Editing a nanobody against the thiol-disulfide oxidoreductase YuxK, one mutant at a time

The target is a putative DCC family thiol-disulfide oxidoreductase, YuxK, from Actinomycetota.

Target sequence: MIAGRPLLVFDGDCAFCTTWARRGQRWLGLEHVEPWQFLDLDELGLTQDECEQAVQWVTDDGDHCAAEFAVIASLRHAGGVWAVLGSVMALPGIRQLAGVVYRLVAKYRHKLPGGTPACSLPRVDPD

Starting nanobody, the first working design: QVQLVESGGGLVQAGGSLRLSCAASGITLSTYNNGWYRQAPGKERELVAGIKSKDDSIYYADSVKGRFTISRDNAKNTVYLQMNSLKPEDTAVYYCAALRLLPGPSLYWGQGTQVTVSS

The two are predicted to dock like this:
């Protein structure tokens, strides 16, 4: 499949989302990470509302998943130690916790510093 | 081979105007989603304006709405960004981009053109 997949889709109007999508792209070596505003969502089987609510991962098969599942999928795609981390995050219990954390961050993303380096958020990092 | 060449950047005083051009060769821009990105010092690259190929719908970031206008001249295979009422915070390197997901994945970037707005 060479149709620009797999693809991570983020909200380009959200500075926090843009910063972490681009950082994740660099860390994981992801080939295609684009804001939904620049994409033809109907070609991807996505809606604007889905993309505004959570990050999306579009697979080679044209399926998609969102939120913590998209994070897990992107990690597994990256391979190596990242794939191990993704598999750990997929475990029962851990996956649900990741989902709760994701939804809290998404709910309050307007109060988080957009474009700020990760060091400006150390009070929220887990030990 | 595919090339996107930006021009029109420079130094301008606040309140001034610039028109950026992105001339393409090796591809037909009208079959791609065309866009302008910018990257200010210390920030990540962000989408400023775009035109989608399917329906010619236009997107502007909230920070530039009403001040910037994106347009395309298919005969010249060129996309433009008219920047009016420029502010110091518009200072960045501006990049032209062309994206198409089908029939194959294609994302092309220009070299970038510096826009500096003095107060």
């Amino acid at each position: 499949m060479i149709a620009g997949r797999p693809l991570l889709v983020f909200d380009g109007d959200c500075a926090f989302c843009t910063t972490w999508a681009r950082r994740g792209q660099r860390w994981l070596g992801l080939e295609h990470v684009e804001p939904w505003q620049f994409l033809d969502l109907d070609e991807l089987g996505l809606t604007q509302d889905e993309c505004e609510q959570a990050v999306q991962w579009v697979t080679d098969d044209g399926d998609h998943c969102a939120a913590e599942f998209a994070v897990i999928a992107s990690l597994r795609h990256a391979g190596g130690v990242w794939a191990v981390l993704g598999s750990v995050m997929a475990l029962p219990g851990i996956r649900q916790l990741a989902g709760v954390v994701y939804r809290l961050v998404a709910k309050y993303r307007h109060k988080l510093p957009g474009g700020t380096p990760a060091c400006s958020l150390p009070r929220v990092d887990p030990d | 081979q595919v090339q996107l060449v930006e021009s029109g950047g420079g130094l301008v005083q606040a309140g001034g105007s610039l028109r950026l051009s992105c001339a393409a060769s090796g591809i037909t821009l009208s079959t791609y989603n065309n866009g302008w990105y910018r990257q200010a010092p210390g920030k990540e690259r962000e989408l400023v304006a775009g035109i989608k190929s399917k329906d010619d719908s236009i997107y502007y970031a909230d920070s530039v709405k009403g001040r910037f206008t994106i347009s395309r001249d298919n005969a010249k295979n060129t996309v433009y960004l008219q920047m009016n009422s420029l502010k110091p915070e518009d200072t960045a390197v501006y990049y032209c981009a062309a994206l198409r997901l089908l029939p194959g994945p294609s994302l092309y970037w220009g070299q970038g053109t510096q826009v500096t707005v003095s107060s």

Every structure and every effect on binding described here was computed by a structure prediction model scoring the interface, and none was measured. Residues are numbered sequentially along each chain as shown.

The first mutant is N33S + L102W, with one edit in CDR1 and one in CDR3. Its predicted affinity falls. In the working design, the binder's Asn33 hydrogen-bonds to the backbone of the target's Phe38 and to Asp40, and also packs against Phe38, while Leu102 lies against Glu43. The model finds no reliable placement for either new residue. Serine is shorter than asparagine and may not span the same contacts, but the edits came together, so neither can be blamed alone. The starting nanobody remains the working design.

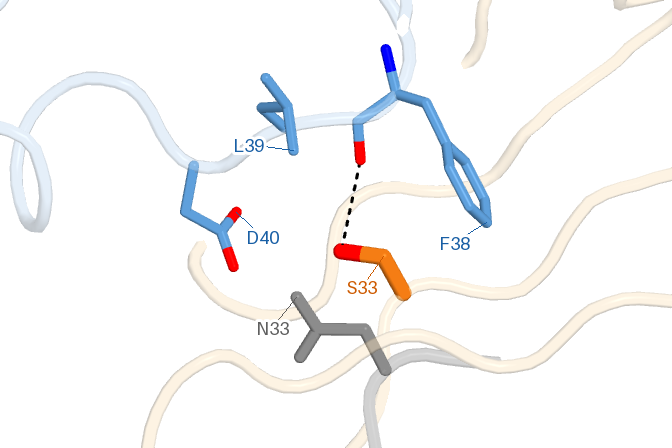
N33S in close-up, with the old side chain gray, the new one orange and the target's Phe38, Leu39 and Asp40 blue. These views use one predicted model apiece and draw its polar contacts as dashes; only those that persist from model to model count as bonds in the text.

Next comes Y59H + P105I, in CDR2 and CDR3. The consequence is stronger predicted binding. Tyr59 hydrogen-bonds to the target's Asp13 and packs on Asp13 and Gln37; His59 keeps the hydrogen bond and the Gln37 contact. Pro105 touches Ala3, whereas Ile105 reaches Ile2 and His32. The binder's Glu44, unedited, also gains a salt bridge with Arg23. A larger greasy side chain near Ile2 probably helps, though the two edits are not separated. This mutant becomes the working design.

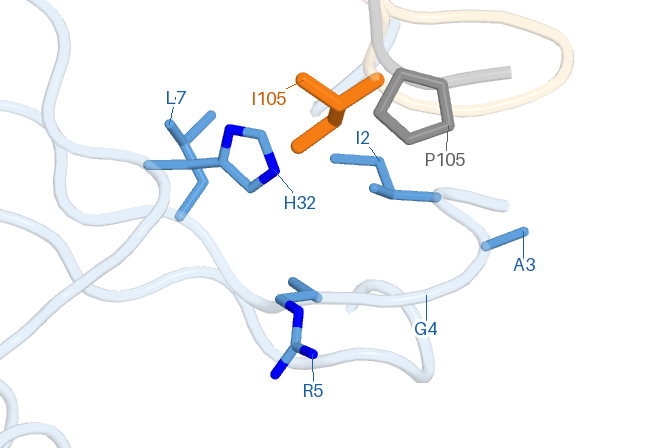
P105I beside the target's Ile2, Ala3, Gly4, Arg5, Leu7 and His32.

Two changes are then made to the binder: K52R in CDR2 and L99N in CDR3. The predicted outcome for binding is a steep decline. Lys52 had hydrogen-bonded to the backbone of Leu39, and Leu99 had packed on Phe38 and Leu39; the model can no longer place either residue with confidence. Putting a polar asparagine where a greasy side chain met Phe38 and Leu39 is a likely cause, but the pair leaves that open. The working design is unchanged.

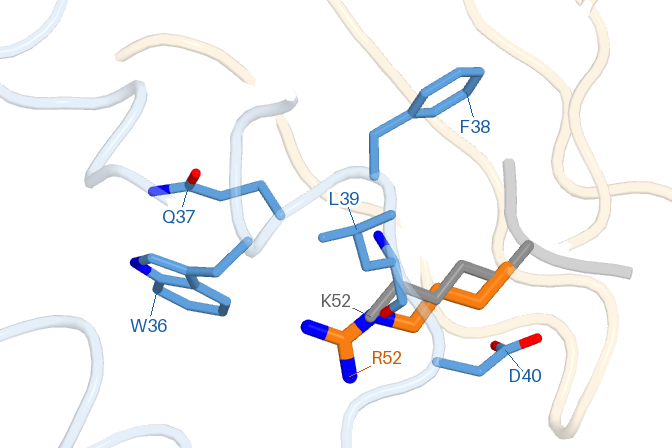
K52R, from the mutant that also carries L99N, near the target's Trp36, Gln37, Phe38, Leu39 and Asp40.

K52R returns with a different partner, I105T. For binding to the target, the pair is predicted to be harmful, though less drastically than the last. Arg52 is now placed, hydrogen-bonding to the backbone of Gln37 and Leu39 and packing on Gln37. Thr105 hydrogen-bonds to the backbone of Ala3 and still touches His32, but loses Ile2. Threonine's smaller, more polar side chain may be the weak point, since arginine's contacts look adequate. The working design stays.

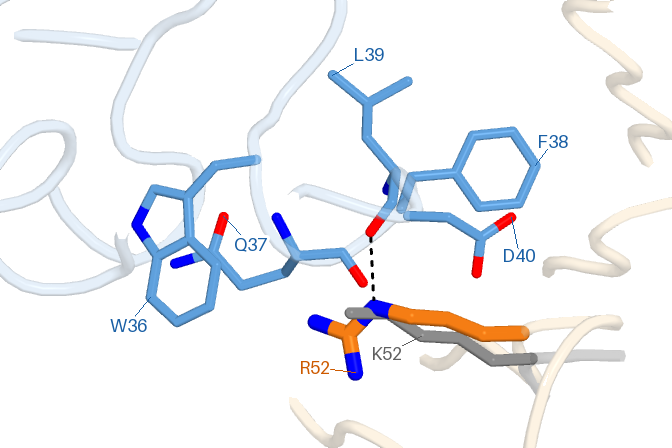
K52R, here paired with I105T, near the target's Trp36, Gln37, Phe38, Leu39 and Asp40.

Mutant H59Q + I105Y brings a predicted loss of affinity. Gln59 gives up the hydrogen bond to Asp13 and packs on Trp36 and Gln37 instead. Tyr105 gains a hydrogen bond to Glu34 and keeps His32, but no longer touches Ile2. Elsewhere, the binder's Leu99 loses Leu39, and its Asp62 now sits near Asp13, where like charges should repel. The new contacts apparently don't repay the lost ones. The working design is kept.

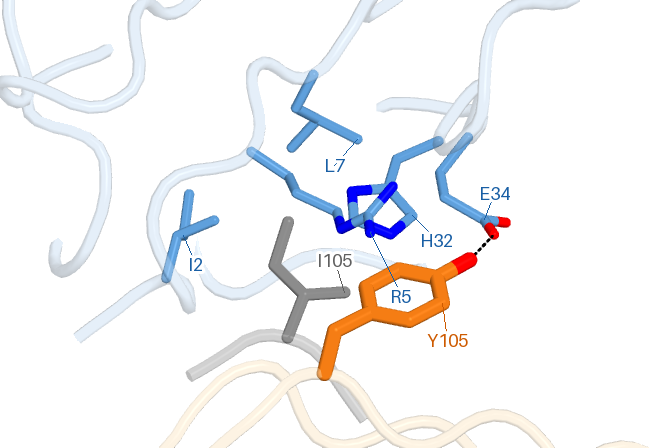
I105Y near the target's Ile2, Arg5, Leu7, His32 and Glu34.

H59K, a single edit in CDR2, tests the same position alone. The consequence is much weaker predicted binding. His59 hydrogen-bonds to Asp13 and packs on Gln37; the model has no dependable position for Lys59. On charge alone, a lysine facing an aspartate might look attractive, so the contacts don't explain this result. The working design carries on with His59.

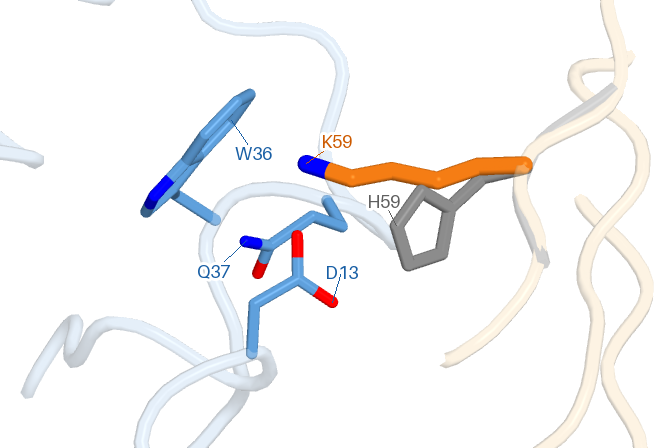
H59K laid onto the earlier design's pose, near the target's Asp13, Trp36 and Gln37.

A change is made to CDR3: G104M. The predicted outcome for binding is an improvement. Gly104 had only grazed the target's Ala3, and Met104 itself makes no lasting contact in this model. Its neighbors do change, with Leu101 and Leu102 both now packing on Ile2. The larger side chain may favor a loop shape that brings those leucines in, but that is only an inference. G104M joins the working design.

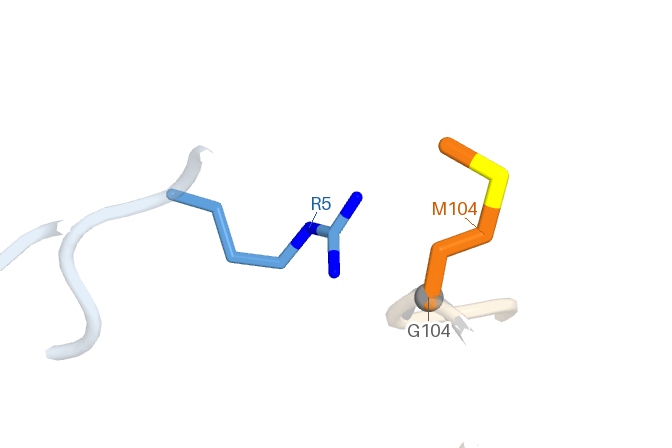
G104M near the target's Arg5, with the old binder laid onto the new pose.

N33F + K52N changes CDR1 and CDR2 together. For binding to the target, the pair is predicted to be severely harmful. The working design has Asn33 hydrogen-bonded to Asp40 and to the backbone of Phe38, and Lys52 hydrogen-bonded to the backbone of Leu39. Neither replacement settles into a trustworthy position. Phenylalanine's side chain cannot form Asn33's hydrogen bonds, and asparagine is much shorter than lysine. The working design is untouched.

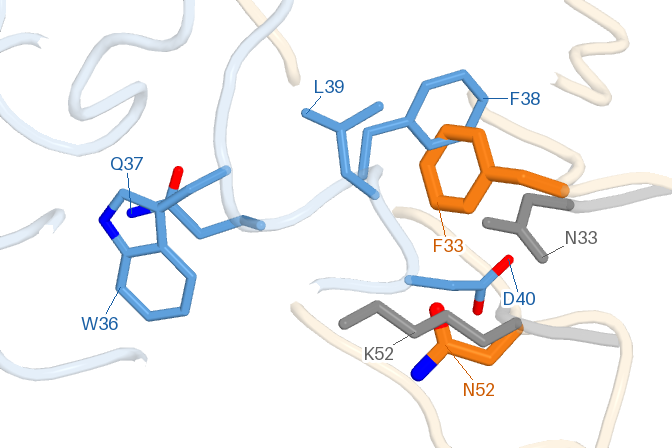
N33F and K52N laid onto the earlier design's pose, near the target's Trp36, Gln37, Phe38, Leu39 and Asp40.

K52N is now tried alone. Its predicted affinity shows a large loss. Again the model cannot place Asn52 reliably, and the hydrogen bond from Lys52 to the backbone of Leu39 has no confirmed replacement. Asparagine probably falls short of that contact. This edit is therefore enough to spoil the predicted binding by itself, which leaves the effect of N33F unknown. The working design keeps Lys52.

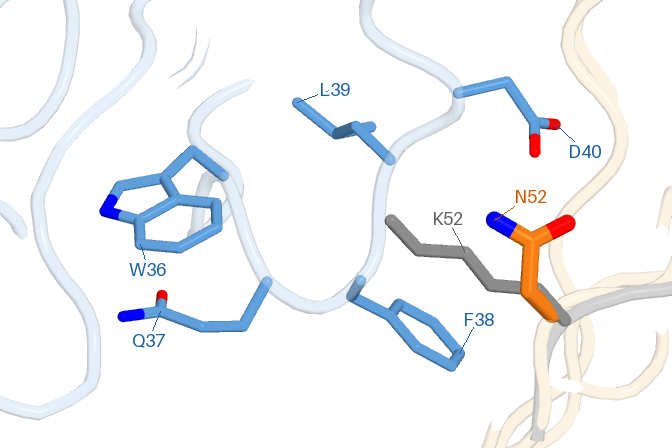
K52N alone, laid onto the earlier design's pose, near the target's Trp36, Gln37, Phe38, Leu39 and Asp40.

L101M is a conservative edit in CDR3, swapping one greasy side chain for another. The consequence is weaker predicted binding. Met101 touches the same target residues as Leu101 did: Ile2, Leu39, Asp40 and Leu44. The only listed loss is next door, where the binder's Leu99 no longer packs on Leu39. That may contribute, but the contacts give no fuller explanation. Leu101 stays in the working design.

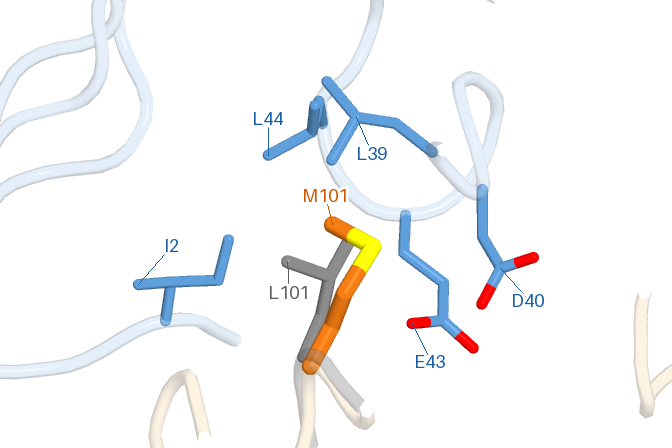
L101M near the target's Ile2, Leu39, Asp40, Glu43 and Leu44.

Two changes are made to the binder: S57E in CDR2 and L102R in CDR3. The predicted outcome for binding is an improvement. Residue 57 has no steady target contact before or after. Leu102 packs on Ile2 and Glu43; Arg102 keeps both, adds a salt bridge with Glu43 and hydrogen-bonds to the backbone of Met1. Opposite charges make arginine a plausible source of the gain, though S57E was never tested apart. Both edits enter the working design.

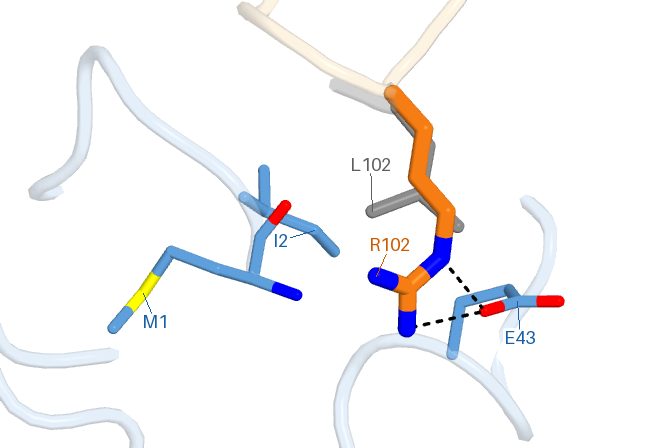
L102R near the target's Met1, Ile2 and Glu43.

L99G + R102F alters two CDR3 positions. For binding to the target, this is predicted to be severely harmful. Leu99 packs on Phe38 and Leu39, while Arg102 holds the salt bridge with Glu43; neither new residue has a dependable placement. Glycine has no side chain to pack, and phenylalanine has no charge to offer Glu43. Either loss could matter, and the mutant cannot rank them. The working design stays.

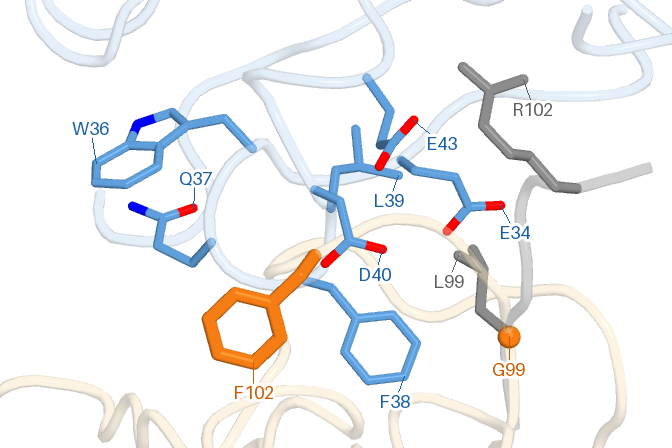
L99G and R102F laid onto the earlier design's pose, near the target's Glu34, Trp36, Gln37, Phe38, Leu39, Asp40 and Glu43.

Mutant L107N, a single edit near the end of CDR3, has a large predicted loss of affinity. Leu107 comes only lightly into contact with the target's Glu34 and Phe38, and Asn107 cannot be placed with confidence. Such slight contacts don't account for so large a drop. Leucine may matter more to the binder's own loop than to the target, but nothing here shows that. Leu107 remains.

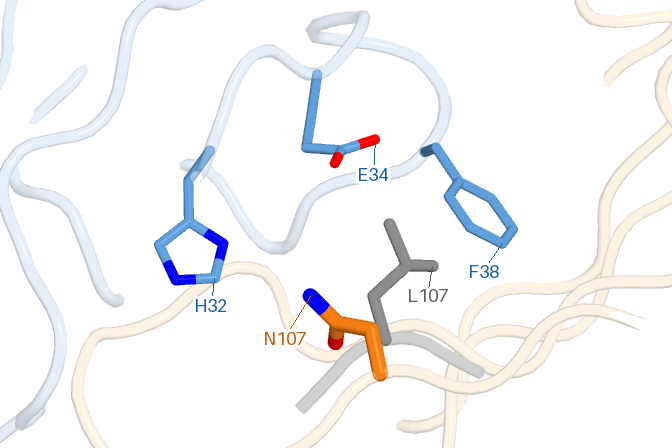
L107N laid onto the earlier design's pose, near the target's His32, Glu34 and Phe38.

H59Y + M104G puts back the starting residues at two positions. The consequence is weaker predicted binding. Tyr59 retains the hydrogen bond to Asp13 and packs on Asp13 and Gln37. Met104, which packs on Ala3 in the current working design, gives way to a glycine that hardly meets it, and Arg102 loses Ile2. The lost methionine bulk is a reasonable suspect, but the edits are joined. The working design keeps His59 and Met104.

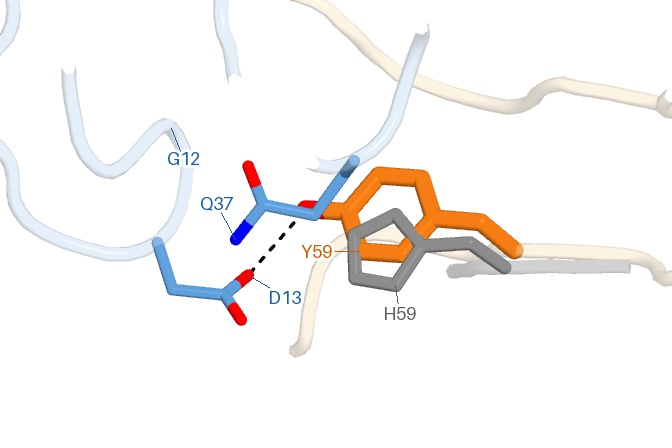
H59Y near the target's Gly12, Asp13 and Gln37.

Changes are made in CDR1 and CDR3: N34Y + L99T. The predicted outcome for binding is a steep decline. Residue 34 makes only marginal contact with Phe38 either way. Thr99 still packs on Phe38 but loses Leu39, and neighboring Asn33 stops packing on Phe38. Threonine's smaller, more polar side chain probably covers this greasy patch less well, though N34Y may also play a part. The working design is retained.

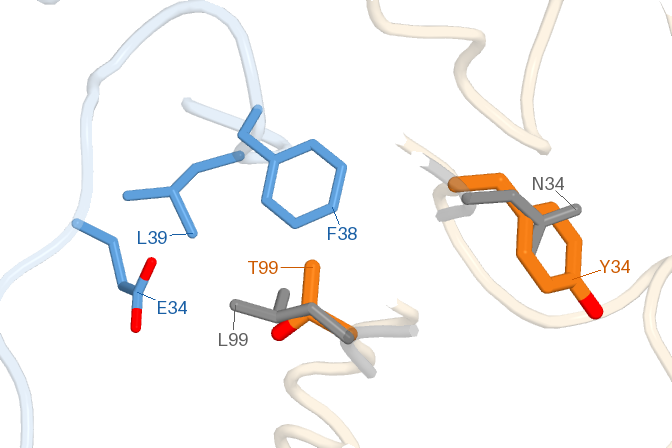
N34Y and L99T near the target's Glu34, Phe38 and Leu39.

L99I + I105V trades greasy side chains for close relatives. For binding to the target, the pair is predicted to be severely harmful. Ile99 packs on Glu34 and Phe38 but not Leu39. Val105 keeps Ile2 and His32 but loses Arg5 and a backbone-to-backbone hydrogen bond with Ala3. Asn33 also loses its packing on Phe38. Greasiness alone is evidently not enough; side-chain shape may matter too. The working design does not change.

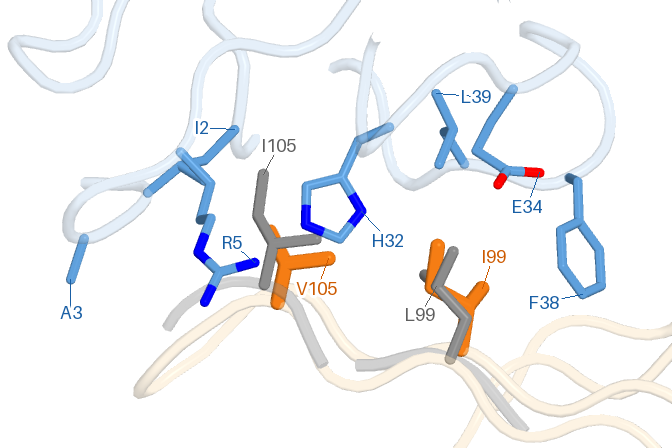
L99I and I105V near the target's Ile2, Ala3, Arg5, His32, Glu34, Phe38 and Leu39.

The best design overall is therefore the one carrying S57E, Y59H, L102R, G104M and P105I, and it is predicted to bind far better than the starting nanobody.

Final design: QVQLVESGGGLVQAGGSLRLSCAASGITLSTYNNGWYRQAPGKERELVAGIKSKDDEIHYADSVKGRFTISRDNAKNTVYLQMNSLKPEDTAVYYCAALRLRPMISLYWGQGTQVTVSS

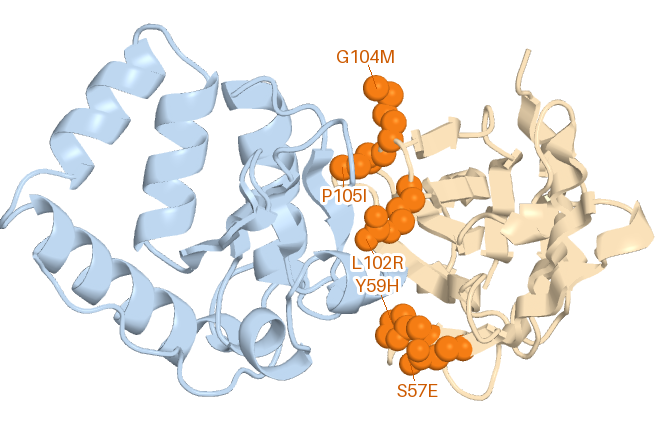
The whole final complex, with the target pale blue, the binder pale orange and the side chains that differ from the start shown as orange spheres.

What does this target want from a binder? The predictions favor a greasy center around Phe38 and Leu39, met by leucine at binder position 99; asparagine, glycine, threonine and isoleucine there all appeared in much weaker mutants, each with a second edit. Leu101 is preferred over methionine, and Leu107 over asparagine. Around that center, Lys52 should keep its reach to the backbone of Leu39: asparagine fails alone, while arginine is unproven. Asn33 pairs hydrogen bonds with packing, and no replacement tried with another edit helped. At 59, histidine is the safest choice beside Asp13, lysine is to be avoided, and tyrosine and glutamine remain unresolved. Near the target's first residues, isoleucine suits position 105 better than the threonine, tyrosine or valine mutants suggest, and methionine at 104 is favored over glycine. Arginine at 102 fits acidic Glu43, with some doubt because S57E came with it. The binder's Glu44 and Lys54, facing Arg22, Arg23 and Arg26 and Asp42 and Glu43 respectively, were never edited, but their charges are well matched and worth keeping.